Student: How does a small binder grip a site that mixes greasy isoleucines, charged side chains and open backbone groups? The target is UPF0125 protein CGU29_11225, from Pseudomonadota.

Target sequence: MKIEVIYAGRQRQAIVAVNVEDDASIEAAIRKSGILQQFPEIDLASQKVGIFGKPKPLDTLLKAGDRIEIYRPAMAGARKRSGGDEADSE

Starting minibinder: QRARFVDVRYVARFGDRFIVQLQDVDGDQRPRVFDSAEAVERFLRGLLEVDGDISDARLRRALAALELLR

Predicted starting complex, target first:
Amino acid sequence: MKIEVIYAGRQRQAIVAVNVEDDASIEAAIRKSGILQQFPEIDLASQKVGIFGKPKPLDTLLKAGDRIEIYRPAMAGARKRSGGDEADSE
Amino acid sequence: QRARFVDVRYVARFGDRFIVQLQDVDGDQRPRVFDSAEAVERFLRGLLEVDGDISDARLRRALAALELLR
Repeated sequence: MKIEVIYAGRQRQAIVAVNVEDDASIEAAIRKSGILQQFPEIDLASQKVGIFGKPKPLDTLLKAGDRIEIYRPAMAGARKRSGGDEADSE
Repeated sequence: QRARFVDVRYVARFGDRFIVQLQDVDGDQRPRVFDSAEAVERFLRGLLEVDGDISDARLRRALAALELLR
């Protein structure tokens, strides 16, 4: 099935199409797309992903026509109430 | 369920499609893809109508940026 992966960085953006198996996960599609090589700043351990505006776990199984969105994280100093890790409060 | 957005960071063209980078209430930036400038305009004008968390001035600035990309 055909899946699209979208990332919008600071300076450039990409929409990458990838063909995946019918039981593929979000993570499998992202890694197969090559988008991690195009944007080395992406770190799936720390960045949220979503489908059509809704955050999803990386192991979410895809449906035909899904568009995967890789979020840019909040600035380290933008944390308000969340207890995250050692993020500073600049 | 609909995410709440507090800003439109930018609008960009990617081939025949458009990317709108939105900032949500948690500070994350989420990309949305639209298949035409008309679809982006409909989305942005829809936000003007609902009196949401994004100011009219920011939405109108995004609409002006869209016009330069058409």

Tutor: It has to cover nonpolar surface while giving partners to the polar groups it takes out of water. Every structure and change in binding here comes from computation, with no measurement to confirm it. Mutations are always in the binder, and the residues they touch are the target's.

Student: Binder D28 forms a salt bridge with target K48 and hydrogen bonds to the A74 backbone, Q29 hydrogen bonds to R72, and R30 to G53 and Y71. Verdict on D28W, Q29E and R30H?

Tutor: Beneficial, by prediction, so this mutant becomes the incumbent. W28 lies against target Q47, K48, Y71, R72 and P73. E29 keeps the backbone pairing with R72 and adds a salt bridge, H30 rests on Y71, and binder G27 now pairs with the A74 backbone. Broader burial and matched charge probably outweigh the lost polar bonds.

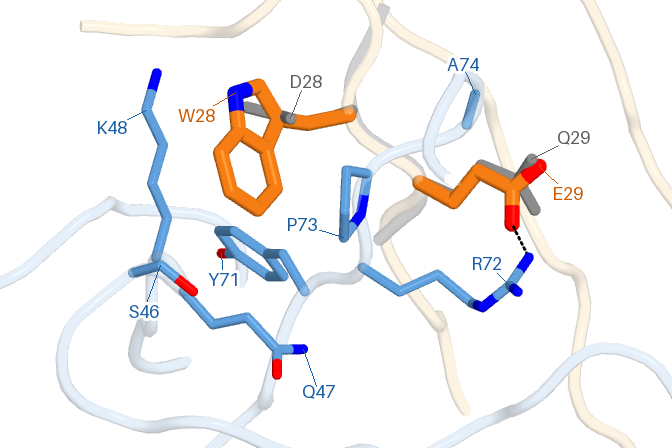
D28W and Q29E near target K48, Y71 and R72, with old side chains gray, new ones orange and target residues blue. Here and below, any dashes link polar atoms that lie close in one sampled model; some don't hold up in repeat predictions, and the text doesn't count them.

Student: Binder R13 grazes target Q13, while I19 covers I6, Q13 and I15. Suppose R13Y and I19V were present. Would this be a poorer binder?

Tutor: Yes, a poorer one is predicted. Y13 finds no lasting partner, and V19 reaches only I6. Valine's missing carbon probably leaves the hydrophobic patch less well covered.

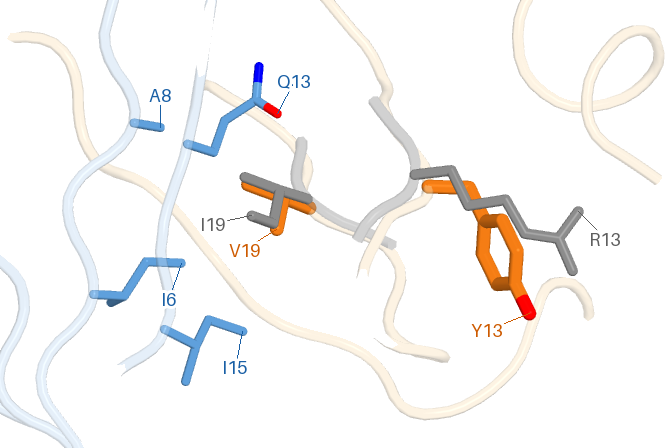
I19V and R13Y with target I6, Q13 and I15.

Student: Binder G27 pairs with target A74, E29 holds R72 and touches A74, and R13 grazes Q13. Tell me whether the R13Y, G27Y, E29D mutant gains or loses affinity.

Tutor: It loses a great deal of predicted affinity. The backbone pairing and salt bridge survive, but D29 no longer nestles against R72 and A74, and binder Y10 loses target Q13. The shorter acid may fit less snugly, though either tyrosine could contribute.

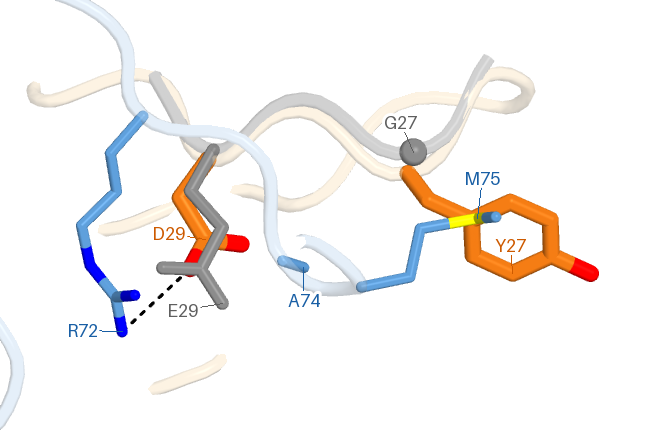
E29D and G27Y with target R72, A74 and M75.

Student: Binder Y10 hydrogen bonds to target G9 and Q13, and R17 pairs with E4 while resting on I15. Verdict on Y10W with R17M?

Tutor: Detrimental, as modelled. W10 contacts A8 and Q13, and M17 keeps I15, but their polar bonds are gone. A salt bridge gained between binder D35 and target R67 apparently cannot compensate.

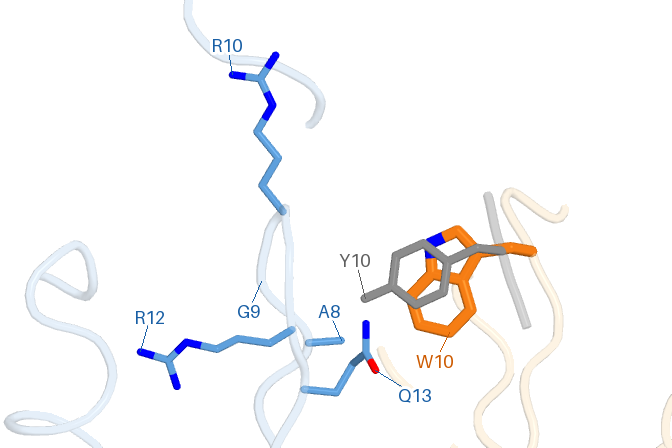
Y10W with target A8, G9 and Q13.

Student: Binder W28 spans target Q47, K48 and Y71 through P73, E29 holds R72, and P31 sits on I6, E69 and Y71. Would W28Y, E29W and P31W make a poorer binder?

Tutor: Yes, a far poorer one is predicted. No reliable bound arrangement emerges, so the new contacts are unknown. Losing the acid and crowding the proline's place are plausible causes.

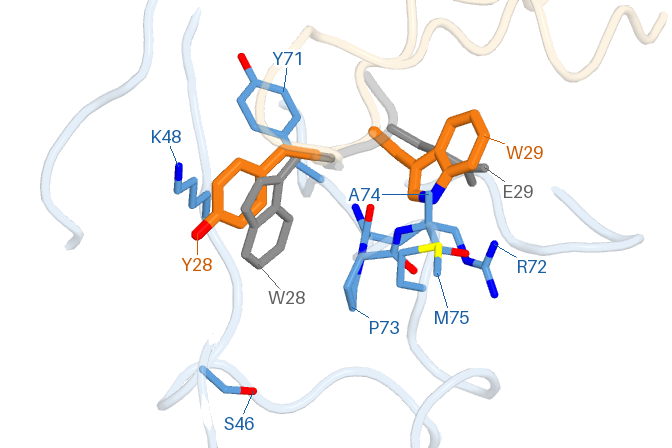
W28Y and E29W laid onto the incumbent's pose, with target K48, Y71 and R72.

Student: Binder Q21 hydrogen bonds to the target's A8 backbone, while H30 and the broadly packed W28 share Y71. Does the Q21E, W28F, H30R mutant gain or lose affinity?

Tutor: Its computed affinity falls sharply. E21 gains a salt bridge to R72 and R30 a hydrogen bond to G53, but F28 touches only K48 and Y71. The smaller ring may surrender more than those bonds repay.

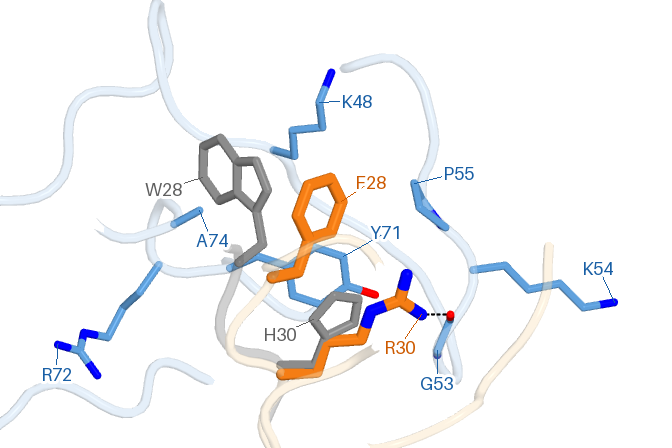
W28F and H30R with target K48, G53, P55 and Y71.

Student: Binder R17 and E29 pair with target E4 and R72 respectively, and V33 contacts I6, I15 and R67. Verdict on R17Y, E29L and V33E?

Tutor: Strongly detrimental in the prediction. The binder cannot be placed with confidence, so I can only infer that removing both salt bridges and putting a charge beside isoleucines is costly.

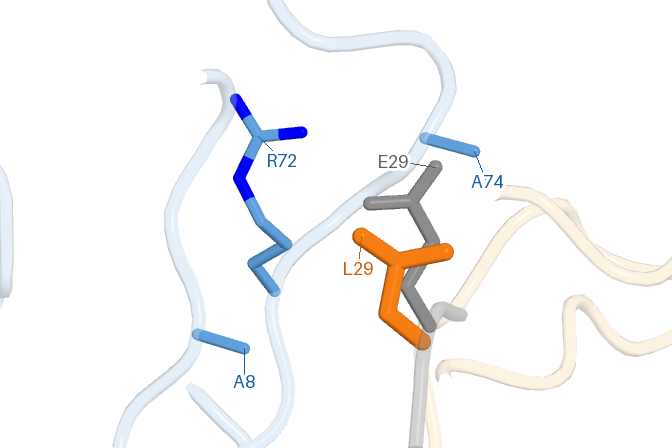
E29L laid onto the incumbent's pose, with target A8, R72 and A74.

Student: Binder A12 skims target Q13, G27 pairs with A74, and V33 meets I6, I15 and R67. Suppose A12K, G27L and V33M were present. Would binding suffer?

Tutor: Yes, it is expected to weaken. The mutated positions keep their contacts, but binder Y10 loses its hydrogen bonds and R17 leaves target I15. The added bulk may shift the fit, a cost that new salt bridges from binder R32 and D35 seem not to offset.

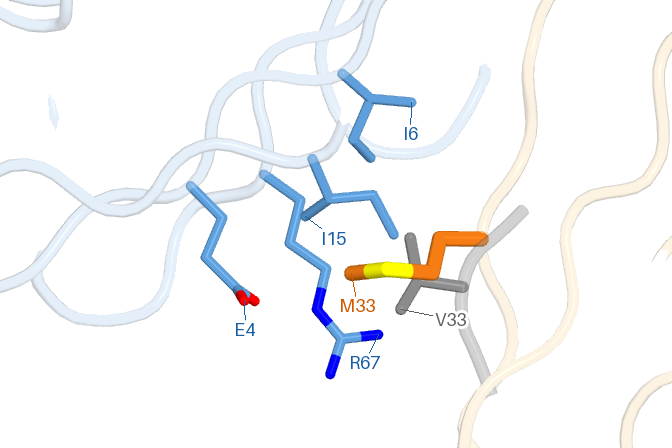
V33M with target I6, I15 and R67.

Student: Binder R2 has no stable partner, and Q23 just brushes target A74. Tell me whether R2P with Q23L gains or loses affinity.

Tutor: It gains predicted affinity and becomes the incumbent. P2 is still unengaged and L23 still only brushes A74, so the contacts don't explain the gain.

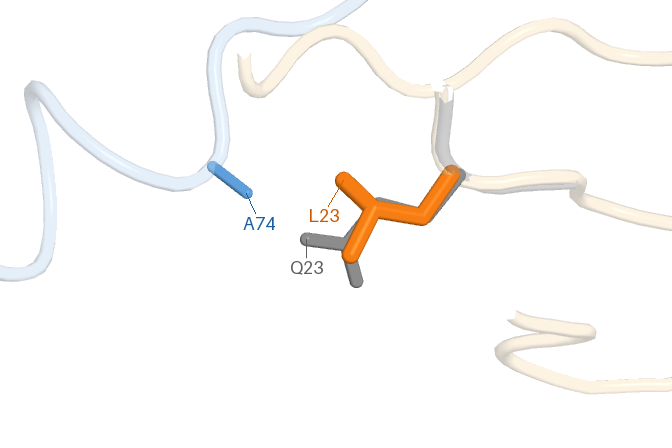
Q23L with target A74.

Student: Binder G27 pairs with target A74, H30 rests on Y71, and V33 now touches I15 and R67. Verdict on G27T, H30M and V33W?

Tutor: Very detrimental, as computed. Yet T27 adds contact with M75, M30 with G53, and W33 with E4 and I6. Those additions don't explain the loss; perhaps the new side chains fit only with strain.

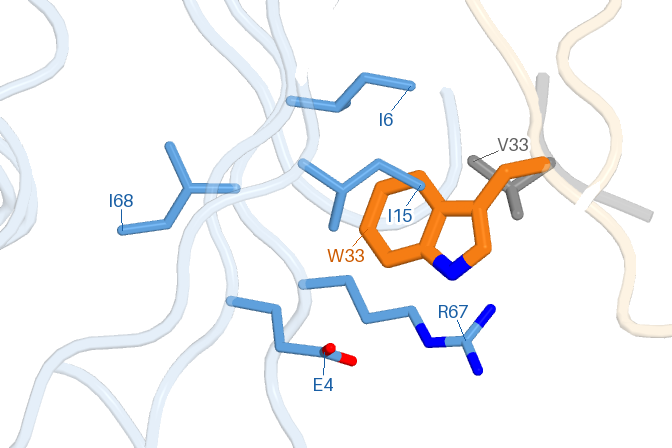
V33W with target E4, I6, I15 and R67.

Student: Binder Y10 hydrogen bonds to target G9 and Q13, F14 covers Q13 through I15, and V33 touches I15 and R67. Would Y10F, F14V and V33P make a poorer binder?

Tutor: No, a better one is predicted, and it takes over as incumbent. F10 lies against A8 and Q13, V14 against I15, and P33 against I6 and R67. The tyrosine hydroxyl appears dispensable here, and compact nonpolar residues may seat better, though no single mutation can take the credit.

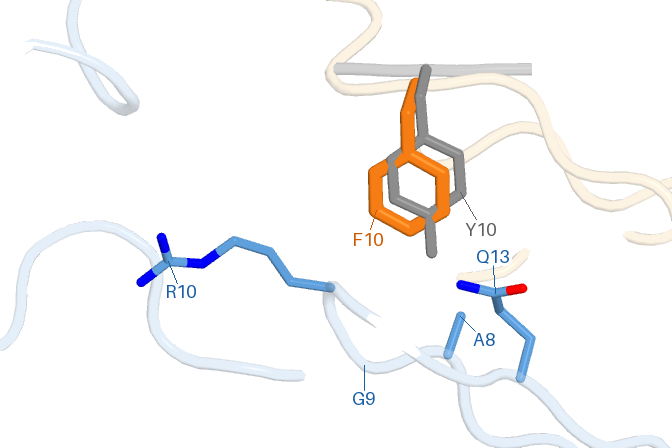
Y10F with target A8, G9, R10 and Q13.

Student: In the binder's loops, A3 grazes target G53, while G52 and S55 have no steady partners. Does the A3P, G52P, S55T mutant gain or lose affinity?

Tutor: Neither; predicted affinity is about unchanged, and the incumbent stays. P3 still only grazes G53 and the others remain unengaged, which probably explains the indifference.

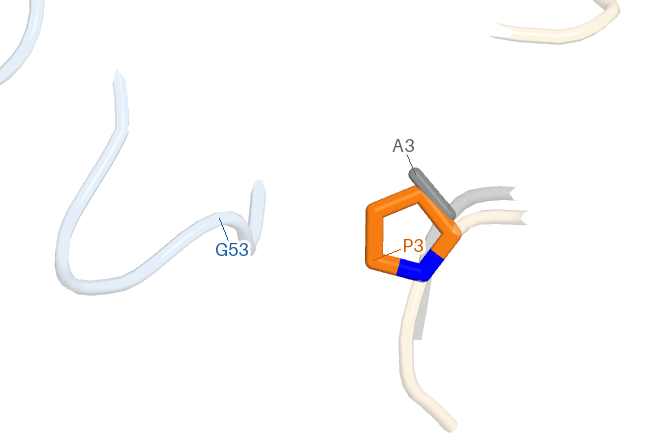
A3P with target G53.

Student: Binder W28 spans target Q47, K48 and Y71 through P73, P33 meets I6 and R67, and R58 makes no lasting contact. Verdict on W28Y, P33V and R58Q?

Tutor: Highly detrimental, by prediction. Y28 loses Q47 and R72, although V33 regains I15. Valine served in earlier incumbents, so I suspect the smaller ring most, without proof.

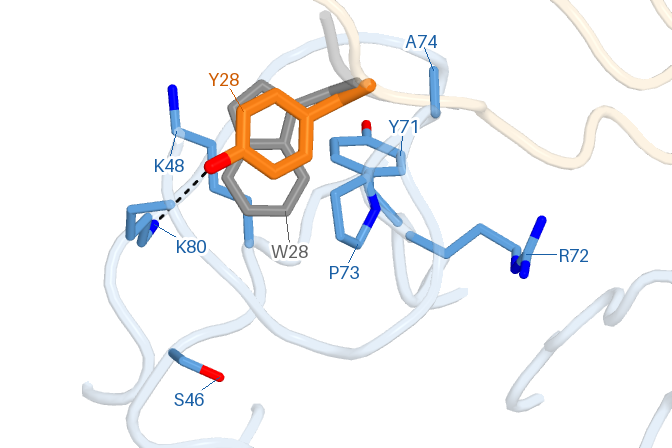
W28Y with target K48, Y71, R72 and P73.

Student: Binder loop residues F5, D53 and I54 have no stable hold on the target. Suppose F5Y, D53E and I54V were present. Would it bind more poorly?

Tutor: No, about as well as before in the model, so the incumbent remains. Y5 skims target G53, and binder H30 gains G53 while V14 loses I15. These small shifts may cancel.

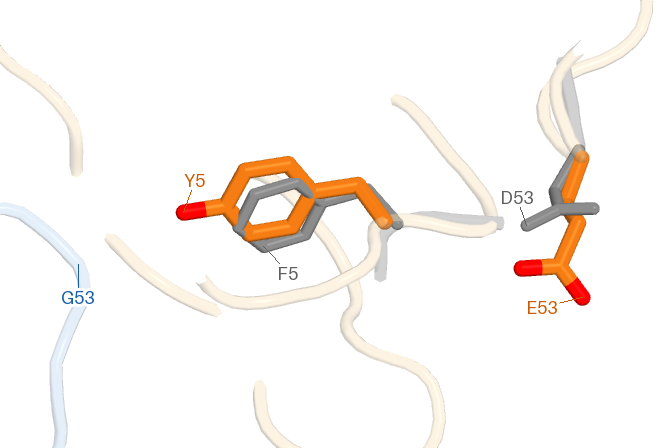
F5Y and D53E with target G53.

Student: Binder A3 grazes target G53, and Q1 and V50 touch nothing consistently. Tell me whether Q1G, A3P and V50T together gain or lose affinity.

Tutor: They gain computed affinity, giving a new incumbent. P3 and binder H30 both settle against G53, whose lack of a side chain lets rings approach closely. That may help, but A3P also appeared in a neutral mutant, so G1 or T50 may matter despite having no steady contacts.

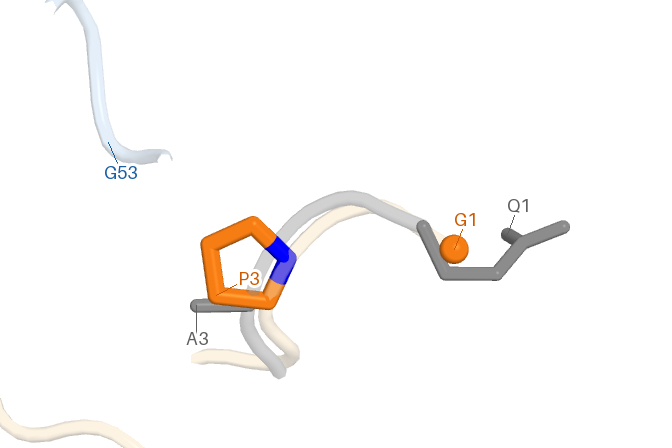
A3P and Q1G with target G53.

Student: Binder P3 now rests on target G53, while L22 and A65 are unengaged. Verdict on P3V, L22V and A65Q?

Tutor: Detrimental, as predicted. V3 only skims G53 and P55, and binder H30 loses G53. Looser packing there is a plausible cause, though the other mutations could affect the binder's fold.

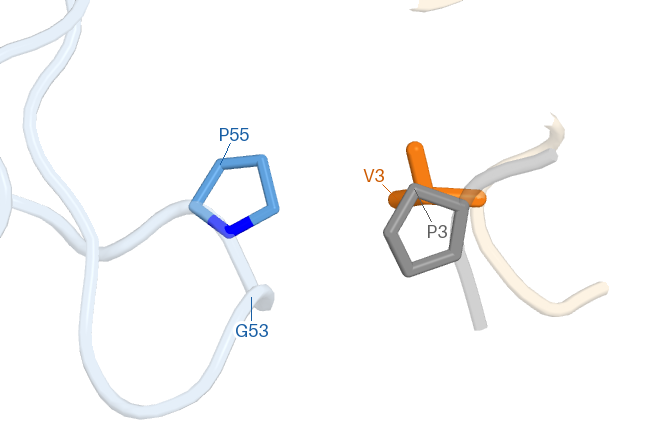
P3V with target G53 and P55.

Student: Binder R13 brushes target Q13, R17 pairs with E4, and E29 with R72. Would R13H, R17Y and E29I make a poorer binder?

Tutor: Yes, a much poorer one is expected. H13 has no partner, Y17 hydrogen bonds to E4, and I29 keeps the backbone pairing and packing. Both salt bridges vanish, suggesting that charge matters beyond shape, although binder F10 also loses target A8 and R10.

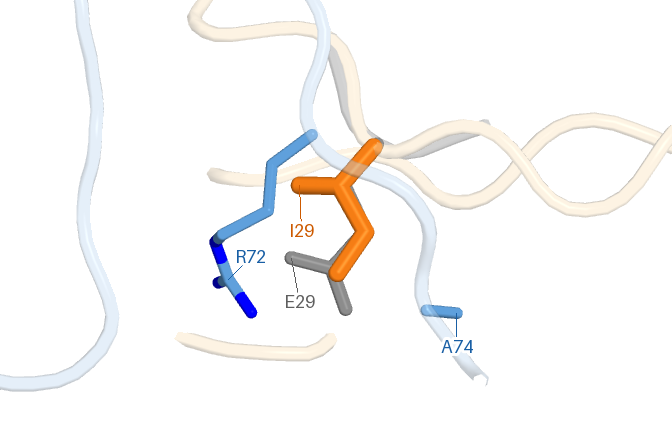
E29I with target R72 and A74.

Student: Binder R9 grazes target A74, I19 covers A8 and I15, and E29 holds R72 and A74. Does the R9I, I19L, E29D mutant gain or lose affinity?

Tutor: It loses heavily in predicted affinity. I9 is unengaged, L19 trades A8 for I6 and Q13, and binder F10 loses target R10. D29 keeps the glutamate's interactions, so the contacts scarcely explain such a large drop.

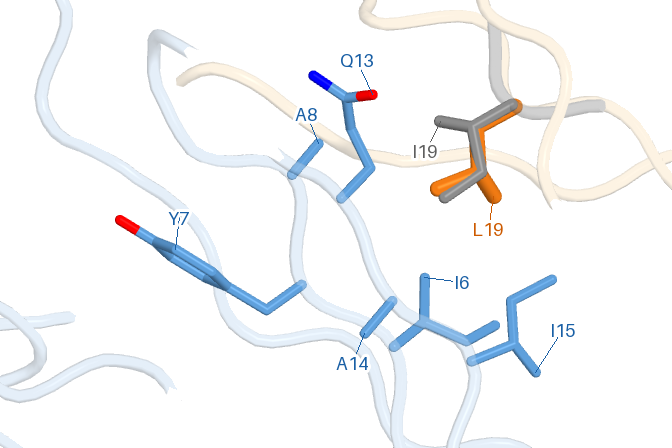
I19L with target I6, A8, Q13 and I15.

Student: Binder R17 forms its salt bridge with target E4, G27 pairs with the A74 backbone, and E29 holds R72 by backbone and charge. Verdict on R17K, G27M and E29K?

Tutor: Severely detrimental, as modelled. K17 loses E4, both backbone pairings disappear, and K29 puts a positive charge beside R72. Repulsion probably helps peel this strand away.

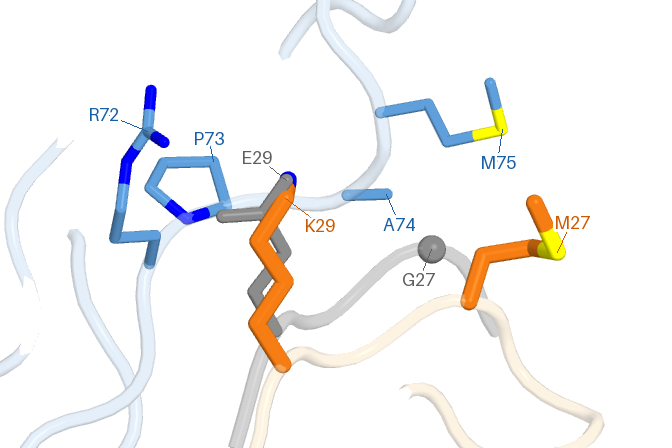
E29K and G27M with target R72, P73 and A74.

Student: Which design is best overall?

Tutor: The one carrying Q1G, R2P, A3P, Y10F, F14V, Q23L, D28W, Q29E, R30H, V33P and V50T, which is predicted to bind far better than the start, with a confidently modelled interface.

Final sequence: GPPRFVDVRFVARVGDRFIVQLLDVDGWEHPRPFDSAEAVERFLRGLLETDGDISDARLRRALAALELLR

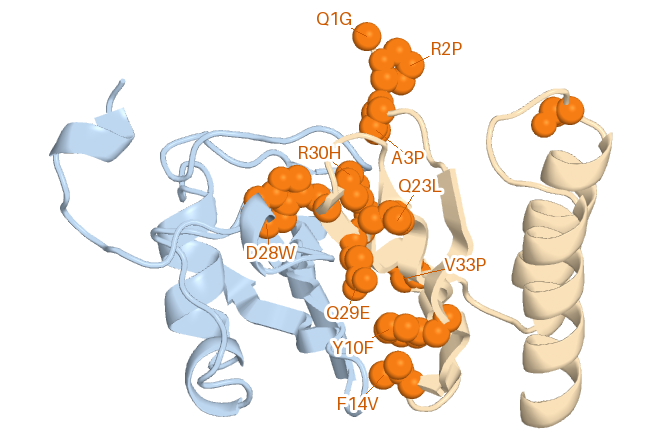
The whole final complex, with the target pale blue, the binder pale orange and side chains that differ from the start as orange spheres.

Student: What does this target want from a binder?

Tutor: The predictions favor a binder strand that pairs with the backbone of target R72 and A74. It carries glycine at 27, a broad tryptophan at 28 spanning Q47, K48 and Y71 through P73, and glutamate at 29 to match R72's charge. Binder H30 and P31 then cover target Y71, and a compact P33 meets I6 and R67.

On the neighboring strands, they favor binder R17 reaching target E4, with nonpolar F10, V14 and I19 over the surface formed by A8, Q13 and I15. Binder P3 against target G53 may help too.

Because the mutations came in groups, each preference is an inference. Still, the predictions argue against smaller rings at 28, shortening, neutralizing or reversing the acid at 29, replacing G27, R17 or I19, and putting bulk or charge at 33.